Variants of a minibinder against an ArsR family regulator

An arginine projecting from a strand marked one side of the binding site on the target, an ArsR family transcriptional regulator from Gammaproteobacteria. The site also took in a tryptophan, a tyrosine and parts of nearby helices. The binder, a 91-residue minibinder, met it mainly through its second helix. All structures and effects on binding were computed, not measured.

Target sequence: MFEDPAQLHRALSDSTRLRLVALLDGEGELCVCELVHALDMIQPRISRHLALLRDQGVLRTRRSGQWVLYRLNEELPEWARQVIALTAAAMRETEEGKADRARLSGMQERPSQYCCA

Starting binder: HLSVSEILDLVMKEAEKVLKKADELKKKYPKDKDVIQLRDMWDDIKQDYAYYNFKKLSKKEQEEQKEIIEEGLEKFKKKFEEVKEMLKKEQ

Here is the predicted structure of the unmutated complex.
Amino acid sequence: MFEDPAQLHRALSDSTRLRLVALLDGEGELCVCELVHALDMIQPRISRHLALLRDQGVLRTRRSGQWVLYRLNEELPEWARQVIALTAAAMRETEEGKADRARLSGMQERPSQYCCA
Amino acid sequence: HLSVSEILDLVMKEAEKVLKKADELKKKYPKDKDVIQLRDMWDDIKQDYAYYNFKKLSKKEQEEQKEIIEEGLEKFKKKFEEVKEMLKKEQ
Repeated sequence: MFEDPAQLHRALSDSTRLRLVALLDGEGELCVCELVHALDMIQPRISRHLALLRDQGVLRTRRSGQWVLYRLNEELPEWARQVIALTAAAMRETEEGKADRARLSGMQERPSQYCCA
Repeated sequence: HLSVSEILDLVMKEAEKVLKKADELKKKYPKDKDVIQLRDMWDDIKQDYAYYNFKKLSKKEQEEQKEIIEEGLEKFKKKFEEVKEMLKKEQ
């Protein structure tokens, strides 16, 4: 839980992390290879941002076979969930957010557990 | 001589032995922050290894990914021993 609201805003104060949050808000759960493809960035950079968001409590993970799936933390207090949702929605409407989503939609070799549409 | 993939397979199999012991710590101390960190560190390593196996990496990229995985495994093993020692002292 975020005892200091500024902590949440610091976690979200990066364009790459906002793009990750926006994709996860829209998609539910994604693995690193999907996020790497969507943002068109190198995997170590994406993984570093994901770890920061997880460690701050913005994201949760679960294992599914050989993959780690990331999702927004549904146990955050309501105010934090609303800030994330509003910010994610705004990010998705940017040209950058639209491009991220388009790349994800066009991904052909998604892990089998997420290759459903 | 072993390929990069063969080396990684061996390294991951050996690391699974440490993971099994770390999982036993999780059963005993499920809310301990350091034990949770061990799980997160392993998840990060698995993610890097899954990425290596999933993507068509160039020879150079394969070597770079191998180094990332090996470094993460070394840190994981070191953290495991530190956590085990800390829990032993607290008991």

Each trial mutated the working design, meaning the best binder so far, and was compared with it.

With p.Arg39Gln and p.Asp44Glu in place in trial 1, the target was predicted to be engaged less well. Binder Arg39 had sat near the like charge of target Arg63, and binder Asp44 had formed a salt bridge with target Arg54. The variant could not be placed reliably, so its contacts offered no explanation.

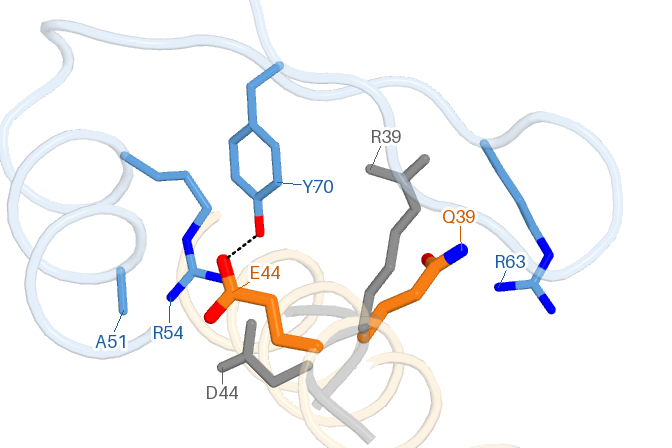
Mutations p.Arg39Gln and p.Asp44Glu near target Arg54 and Arg63, with old side chains gray, new ones orange and target residues blue. In every panel, a dashed line is a polar contact in that particular model; some don't hold up in repeat predictions, and the text doesn't count them.

In trial 2, the predicted affinity of the p.Arg39Gln and p.Asp40Asn variant came out far ahead. Binder Gln39 replaced a repulsion with hydrogen bonds to target Arg63. Binder Asn40 still lay against target Arg54, giving up a salt bridge but also the like charge near target Asp55. Relief of repulsion probably helped, and both mutations were kept. In hindsight, binder Glu44 was the likelier problem in trial 1.

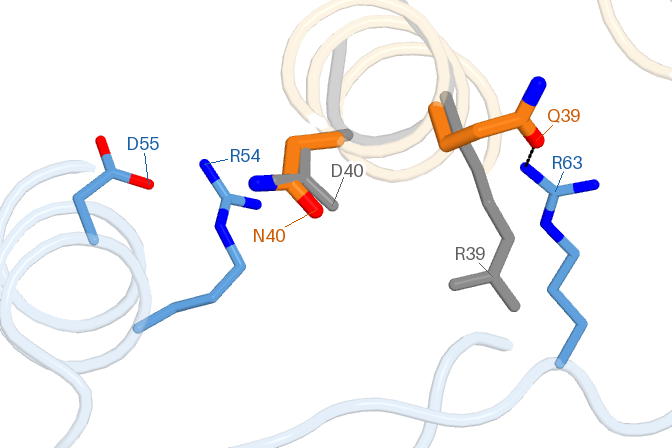
Mutations p.Arg39Gln and p.Asp40Asn beside target Arg54, Asp55 and Arg63.

For p.Tyr51Phe and p.Phe54Lys in trial 3, the predicted outcome was a large loss of affinity. Binder Tyr51 had covered target Val32, Cys33, Val36 and Gln43, while binder Phe54 had met a patch including target Trp67, Met107 and Pro111. No dependable complex emerged. Lysine plausibly suited this largely nonpolar surface poorly, though the lost hydroxyl may also have mattered.

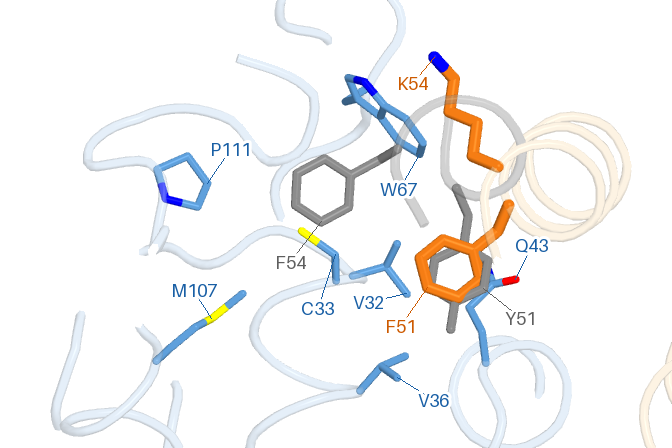
Mutations p.Tyr51Phe and p.Phe54Lys among target Val32, Cys33, Val36 and Trp67.

Bearing p.Asn40Trp, p.Gln47Thr and p.Asp48Asn in trial 4, the binder was predicted to bind more strongly. Its Trp40 spanned target Arg54 and Asp55. Its smaller Thr47 stayed against target Val32 but lost hydrogen bonds to target Ser47 and Tyr70, and its Asn48 preserved the hydrogen bond to target Gln43. All three were carried forward, their separate shares unresolved.

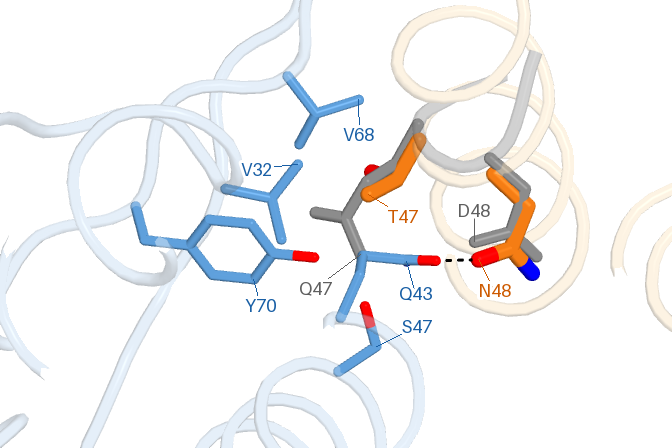
Mutations p.Gln47Thr and p.Asp48Asn near target Val32, Gln43, Ser47 and Tyr70.

The p.Leu19Phe and p.Lys46Asn variant of trial 5, modelled with the target, seemed about equal as a binder. Binder residue 19 only grazed target Arg63 either way. Binder Asn46 merely brushed target Gln66, losing the lysine's packing and its hydrogen bond to the target's Gly65 backbone. The contacts did not explain why this cost so little. Neither mutation was kept.

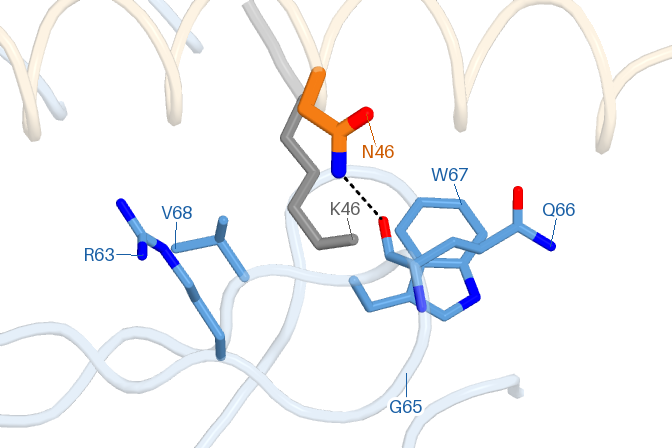
Mutation p.Lys46Asn beside target Gly65, Gln66 and Val68.

With p.Asp44Ile and p.Ala50Val in trial 6, predicted engagement was far worse, and the binder's placement was uncertain. Isoleucine could not replace binder Asp44's salt bridge to target Arg54, and valine may have crowded target Trp67, where binder Ala50 had rested. Either could have been responsible.

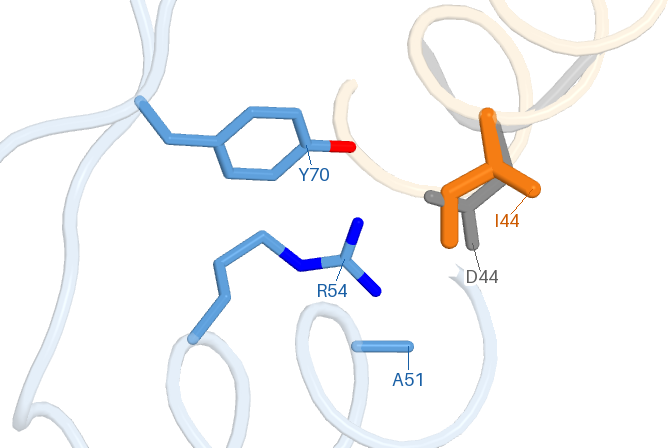
Mutation p.Asp44Ile laid onto the earlier design's pose, near target Ala51, Arg54 and Tyr70.

In trial 7, the computed affinity of the p.Trp42Phe variant came out ahead. Binder Trp42 had hardly reached target Arg63, whereas Phe42 lay against it. Aromatic rings pair well with arginine's flat, charged end, and the smaller ring presumably fitted more easily. This became the working design.

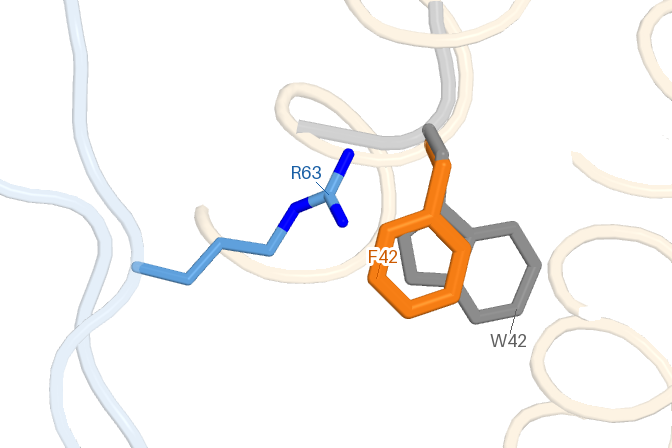
Mutation p.Trp42Phe beside target Arg63.

For p.Trp40Glu, p.Lys46Leu and p.Thr47Gln in trial 8, the prediction was a loss of affinity. Binder Glu40 gained a salt bridge to target Arg54 but brought negative charge near target Asp55. Binder Leu46 lost the lysine's contacts with target Gly65 and Trp67, while binder Gln47 regained hydrogen bonds to target Ser47 and Tyr70. The added polar contacts apparently did not cover the costs.

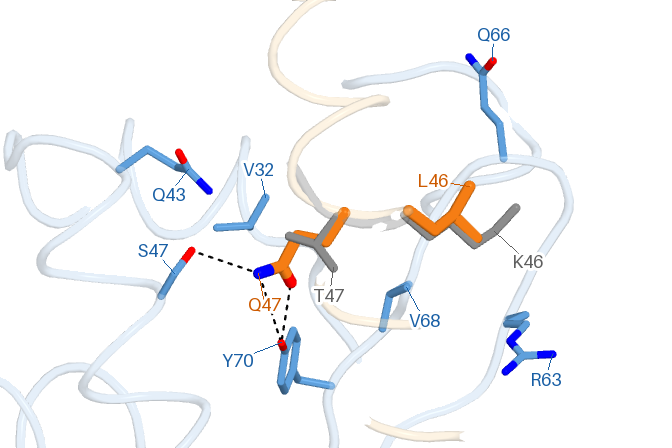
Mutations p.Lys46Leu and p.Thr47Gln near target Ser47, Arg63, Gln66 and Tyr70.

Bearing p.Asp43His and p.Asp44Trp in trial 9, the binder was expected to bind far less strongly. Its Asp43 had formed a salt bridge with target Arg63 and a hydrogen bond with target Thr61, and its Asp44 had paired with target Arg54. No trustworthy arrangement was found, plausibly because bulky rings had replaced the acids facing both arginines.

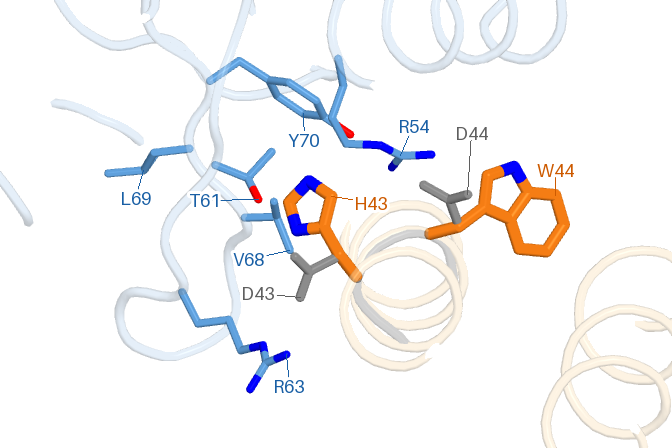
Mutations p.Asp43His and p.Asp44Trp laid onto the earlier design's pose, near target Arg54, Thr61 and Arg63.

The p.Thr47Gln variant of trial 10, modelled in complex, seemed a far weaker binder. Binder Gln47 kept contact with target Val32 and added a hydrogen bond to target Tyr70. However, binder Phe42 and Lys46 came away from target Arg63, and binder Asp43 lost its bond to target Thr61. The longer side chain appeared to gain its contact at its neighbours' expense.

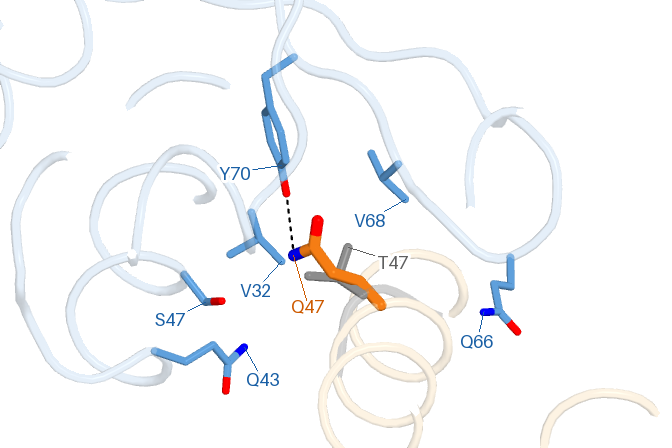
Mutation p.Thr47Gln among target Val32, Ser47 and Tyr70.

With p.Phe42Tyr and p.Asp43Tyr in trial 11, the target was predicted to be engaged far less well. There was no reliable structure to inspect. Tyrosine could not reproduce binder Asp43's salt bridge to target Arg63, a likely cost, but the hydroxyl added at binder position 42 was not tested separately.

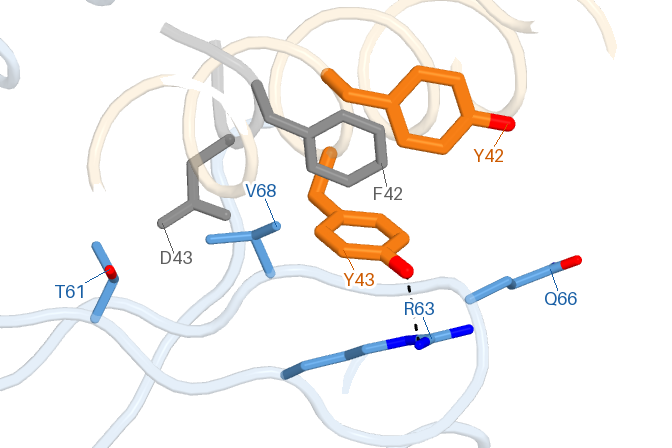
Mutations p.Phe42Tyr and p.Asp43Tyr near target Thr61, Arg63 and Val68.

In trial 12, the predicted affinity of the p.Phe42Trp and p.Thr47Tyr variant fell far behind, with no well-defined binding position. Tryptophan had already fared worse beside target Arg63, and tyrosine was probably too large for the space where binder Thr47 had met target Val32.

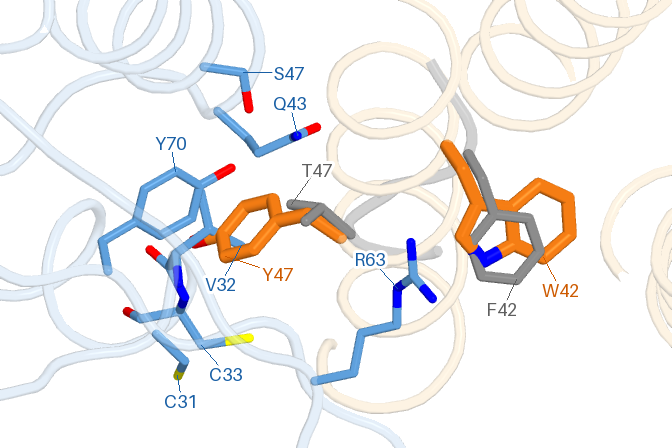
Mutations p.Phe42Trp and p.Thr47Tyr laid onto the earlier design's pose, near target Val32, Arg63 and Tyr70.

For p.Trp40Asn in trial 13, the predicted outcome was a loss of affinity. Binder Asn40 still touched target Arg54 but no longer target Asp55, and binder Lys46 left target Trp67. A new hydrogen bond from binder Thr47 to target Tyr70 seemingly failed to make up for the lost packing.

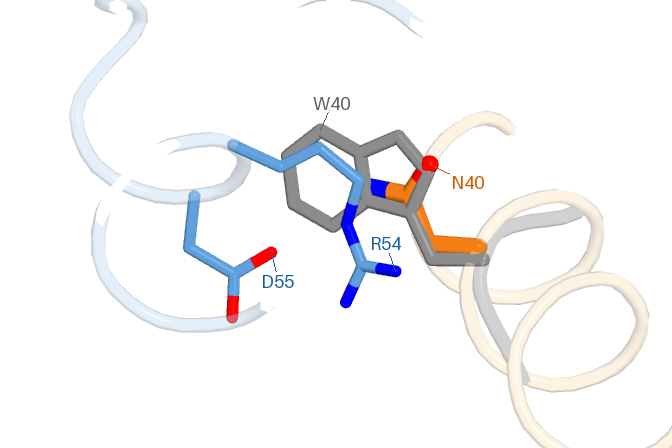
Mutation p.Trp40Asn beside target Arg54 and Asp55.

Bearing p.Asp43Glu in trial 14, the binder was predicted to bind far less strongly and could not be positioned with confidence. Its Asp43 had fitted among target Thr61, Arg63 and Val68. Glutamate kept the charge and added only a methylene group, suggesting that this spot demanded a particular reach.

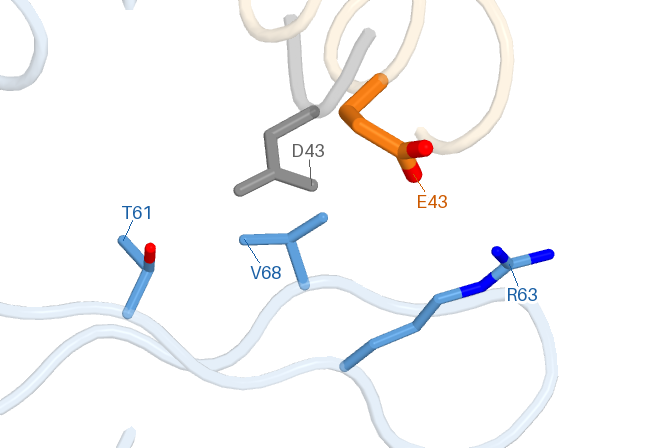
Mutation p.Asp43Glu among target Thr61, Arg63 and Val68.

The p.Trp40Gln, p.Lys46Tyr and p.Ala50Met variant of trial 15 looked far weaker when modelled. Binder Gln40 lost contact with target Asp55. Binder Tyr46 bonded to the target backbone at Gln66 instead of Gly65 and left target Trp67 and Val68, while binder Met50 additionally reached target Gln66. Binder Asp43 also lost its bond to target Thr61, so bulk beside the loop may have disturbed the wider fit.

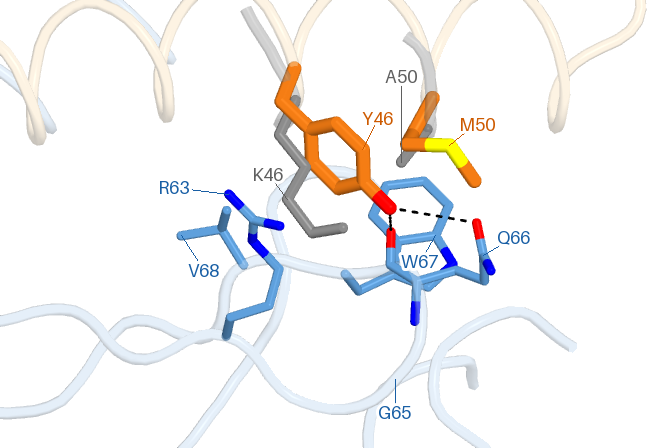
Mutations p.Lys46Tyr and p.Ala50Met near target Gly65, Gln66 and Trp67.

With p.Phe42Asp, p.Phe54Trp and p.Gln65Tyr in trial 16, computed engagement was far worse, and the binder shifted. Its Asp42 and Trp54 made no lasting contact, whereas the phenylalanines had met target Arg63 and the target's Trp67 patch. Its Tyr65 rested on target Pro44 instead of hydrogen bonding to target Gln43. New contacts elsewhere apparently could not replace the aromatic packing.

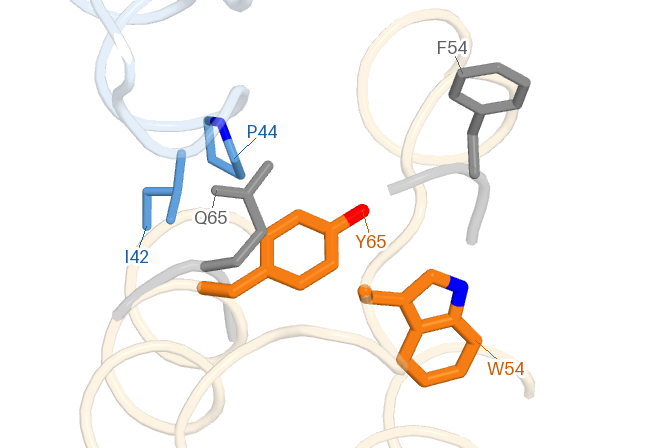
Mutations p.Phe54Trp and p.Gln65Tyr, with the old binder laid onto the new pose, near target Ile42 and Pro44.

In trial 17, the predicted affinity of the p.Trp40Asn and p.Ile68Arg variant came out ahead. Binder Asn40 again gave up contact with target Asp55, while binder Arg68 settled against target Pro44, which isoleucine had not touched consistently. Since p.Trp40Asn alone had hurt the same working design, the gain pointed to the arginine, perhaps through its longer reach. Both mutations were kept.

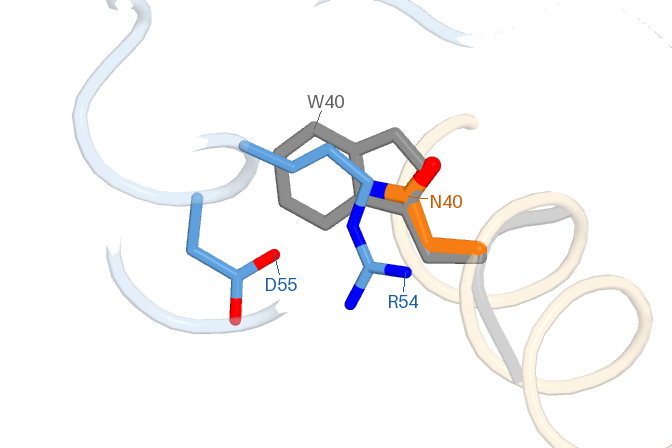
Mutation p.Trp40Asn next to target Arg54 and Asp55.

For p.Leu19Met, p.Phe42Ile and p.Lys46Glu in trial 18, the prediction was a loss of affinity. Binder Ile42 still met target Arg63, but binder Met19 lost that contact. Binder Glu46 only skimmed target Gln66 and Val68 and lacked the bond to target Gly65. A new salt bridge from binder Asp23 to target Arg63 seemingly did not compensate.

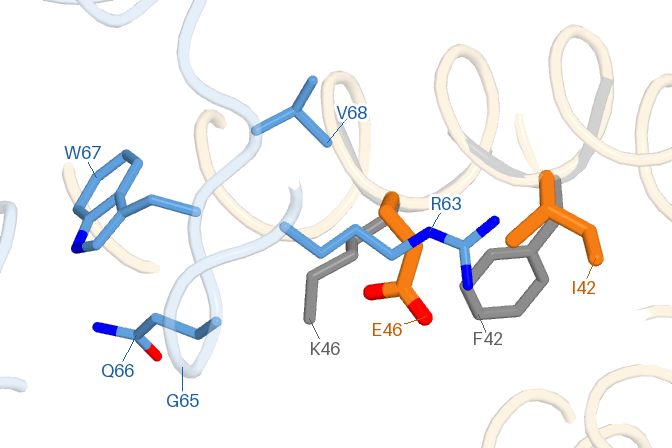
Mutations p.Phe42Ile and p.Lys46Glu near target Arg63, Gly65, Gln66 and Val68.

The best design overall came from trial 17 and differed from the start by p.Arg39Gln, p.Asp40Asn, p.Trp42Phe, p.Gln47Thr, p.Asp48Asn and p.Ile68Arg. It had a confidently modelled interface and was predicted to bind far better than the starting binder.

Final binder: HLSVSEILDLVMKEAEKVLKKADELKKKYPKDKDVIQLQNMFDDIKTNYAYYNFKKLSKKEQEEQKERIEEGLEKFKKKFEEVKEMLKKEQ

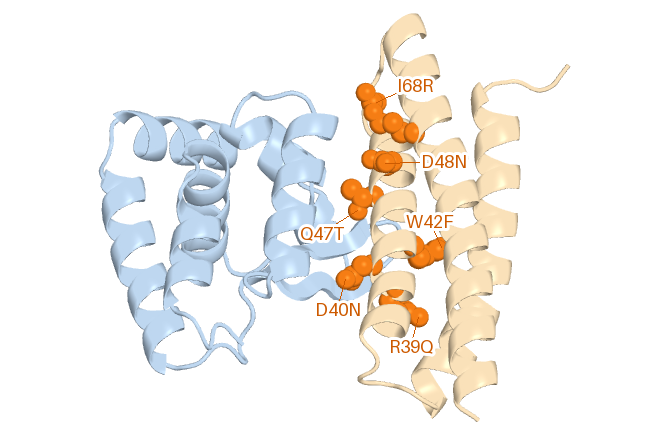
The final complex, with the target pale blue, the binder pale orange and side chains that differ from the start as orange spheres.

The predictions favored a binder that surrounded target Arg63 with a neutral hydrogen-bonding Gln39, a compact aromatic Phe42 and a short acidic Asp43, for which even glutamate was a poor substitute. Facing target Arg54, they favored binder Asp44 and an uncharged residue at position 40, where tryptophan beat asparagine in a direct comparison. Binder Thr47 suited target Val32, binder Arg68 reached target Pro44, and binder Asn48 and Gln65 hydrogen bonded to target Gln43.

Binder Ala50, Tyr51 and Phe54 covered the nonpolar surface around target Cys33 and Trp67 and seemed worth keeping, although they were changed only in combinations. Binder Lys46 fitted the target's Gly65 loop, though one variant with asparagine there held level. The changes to avoid, by these predictions, were like charges near target Arg63 or Asp55, replacement of binder Asp43 or Asp44, and a long or bulky side chain at binder position 47, even one offering an extra hydrogen bond.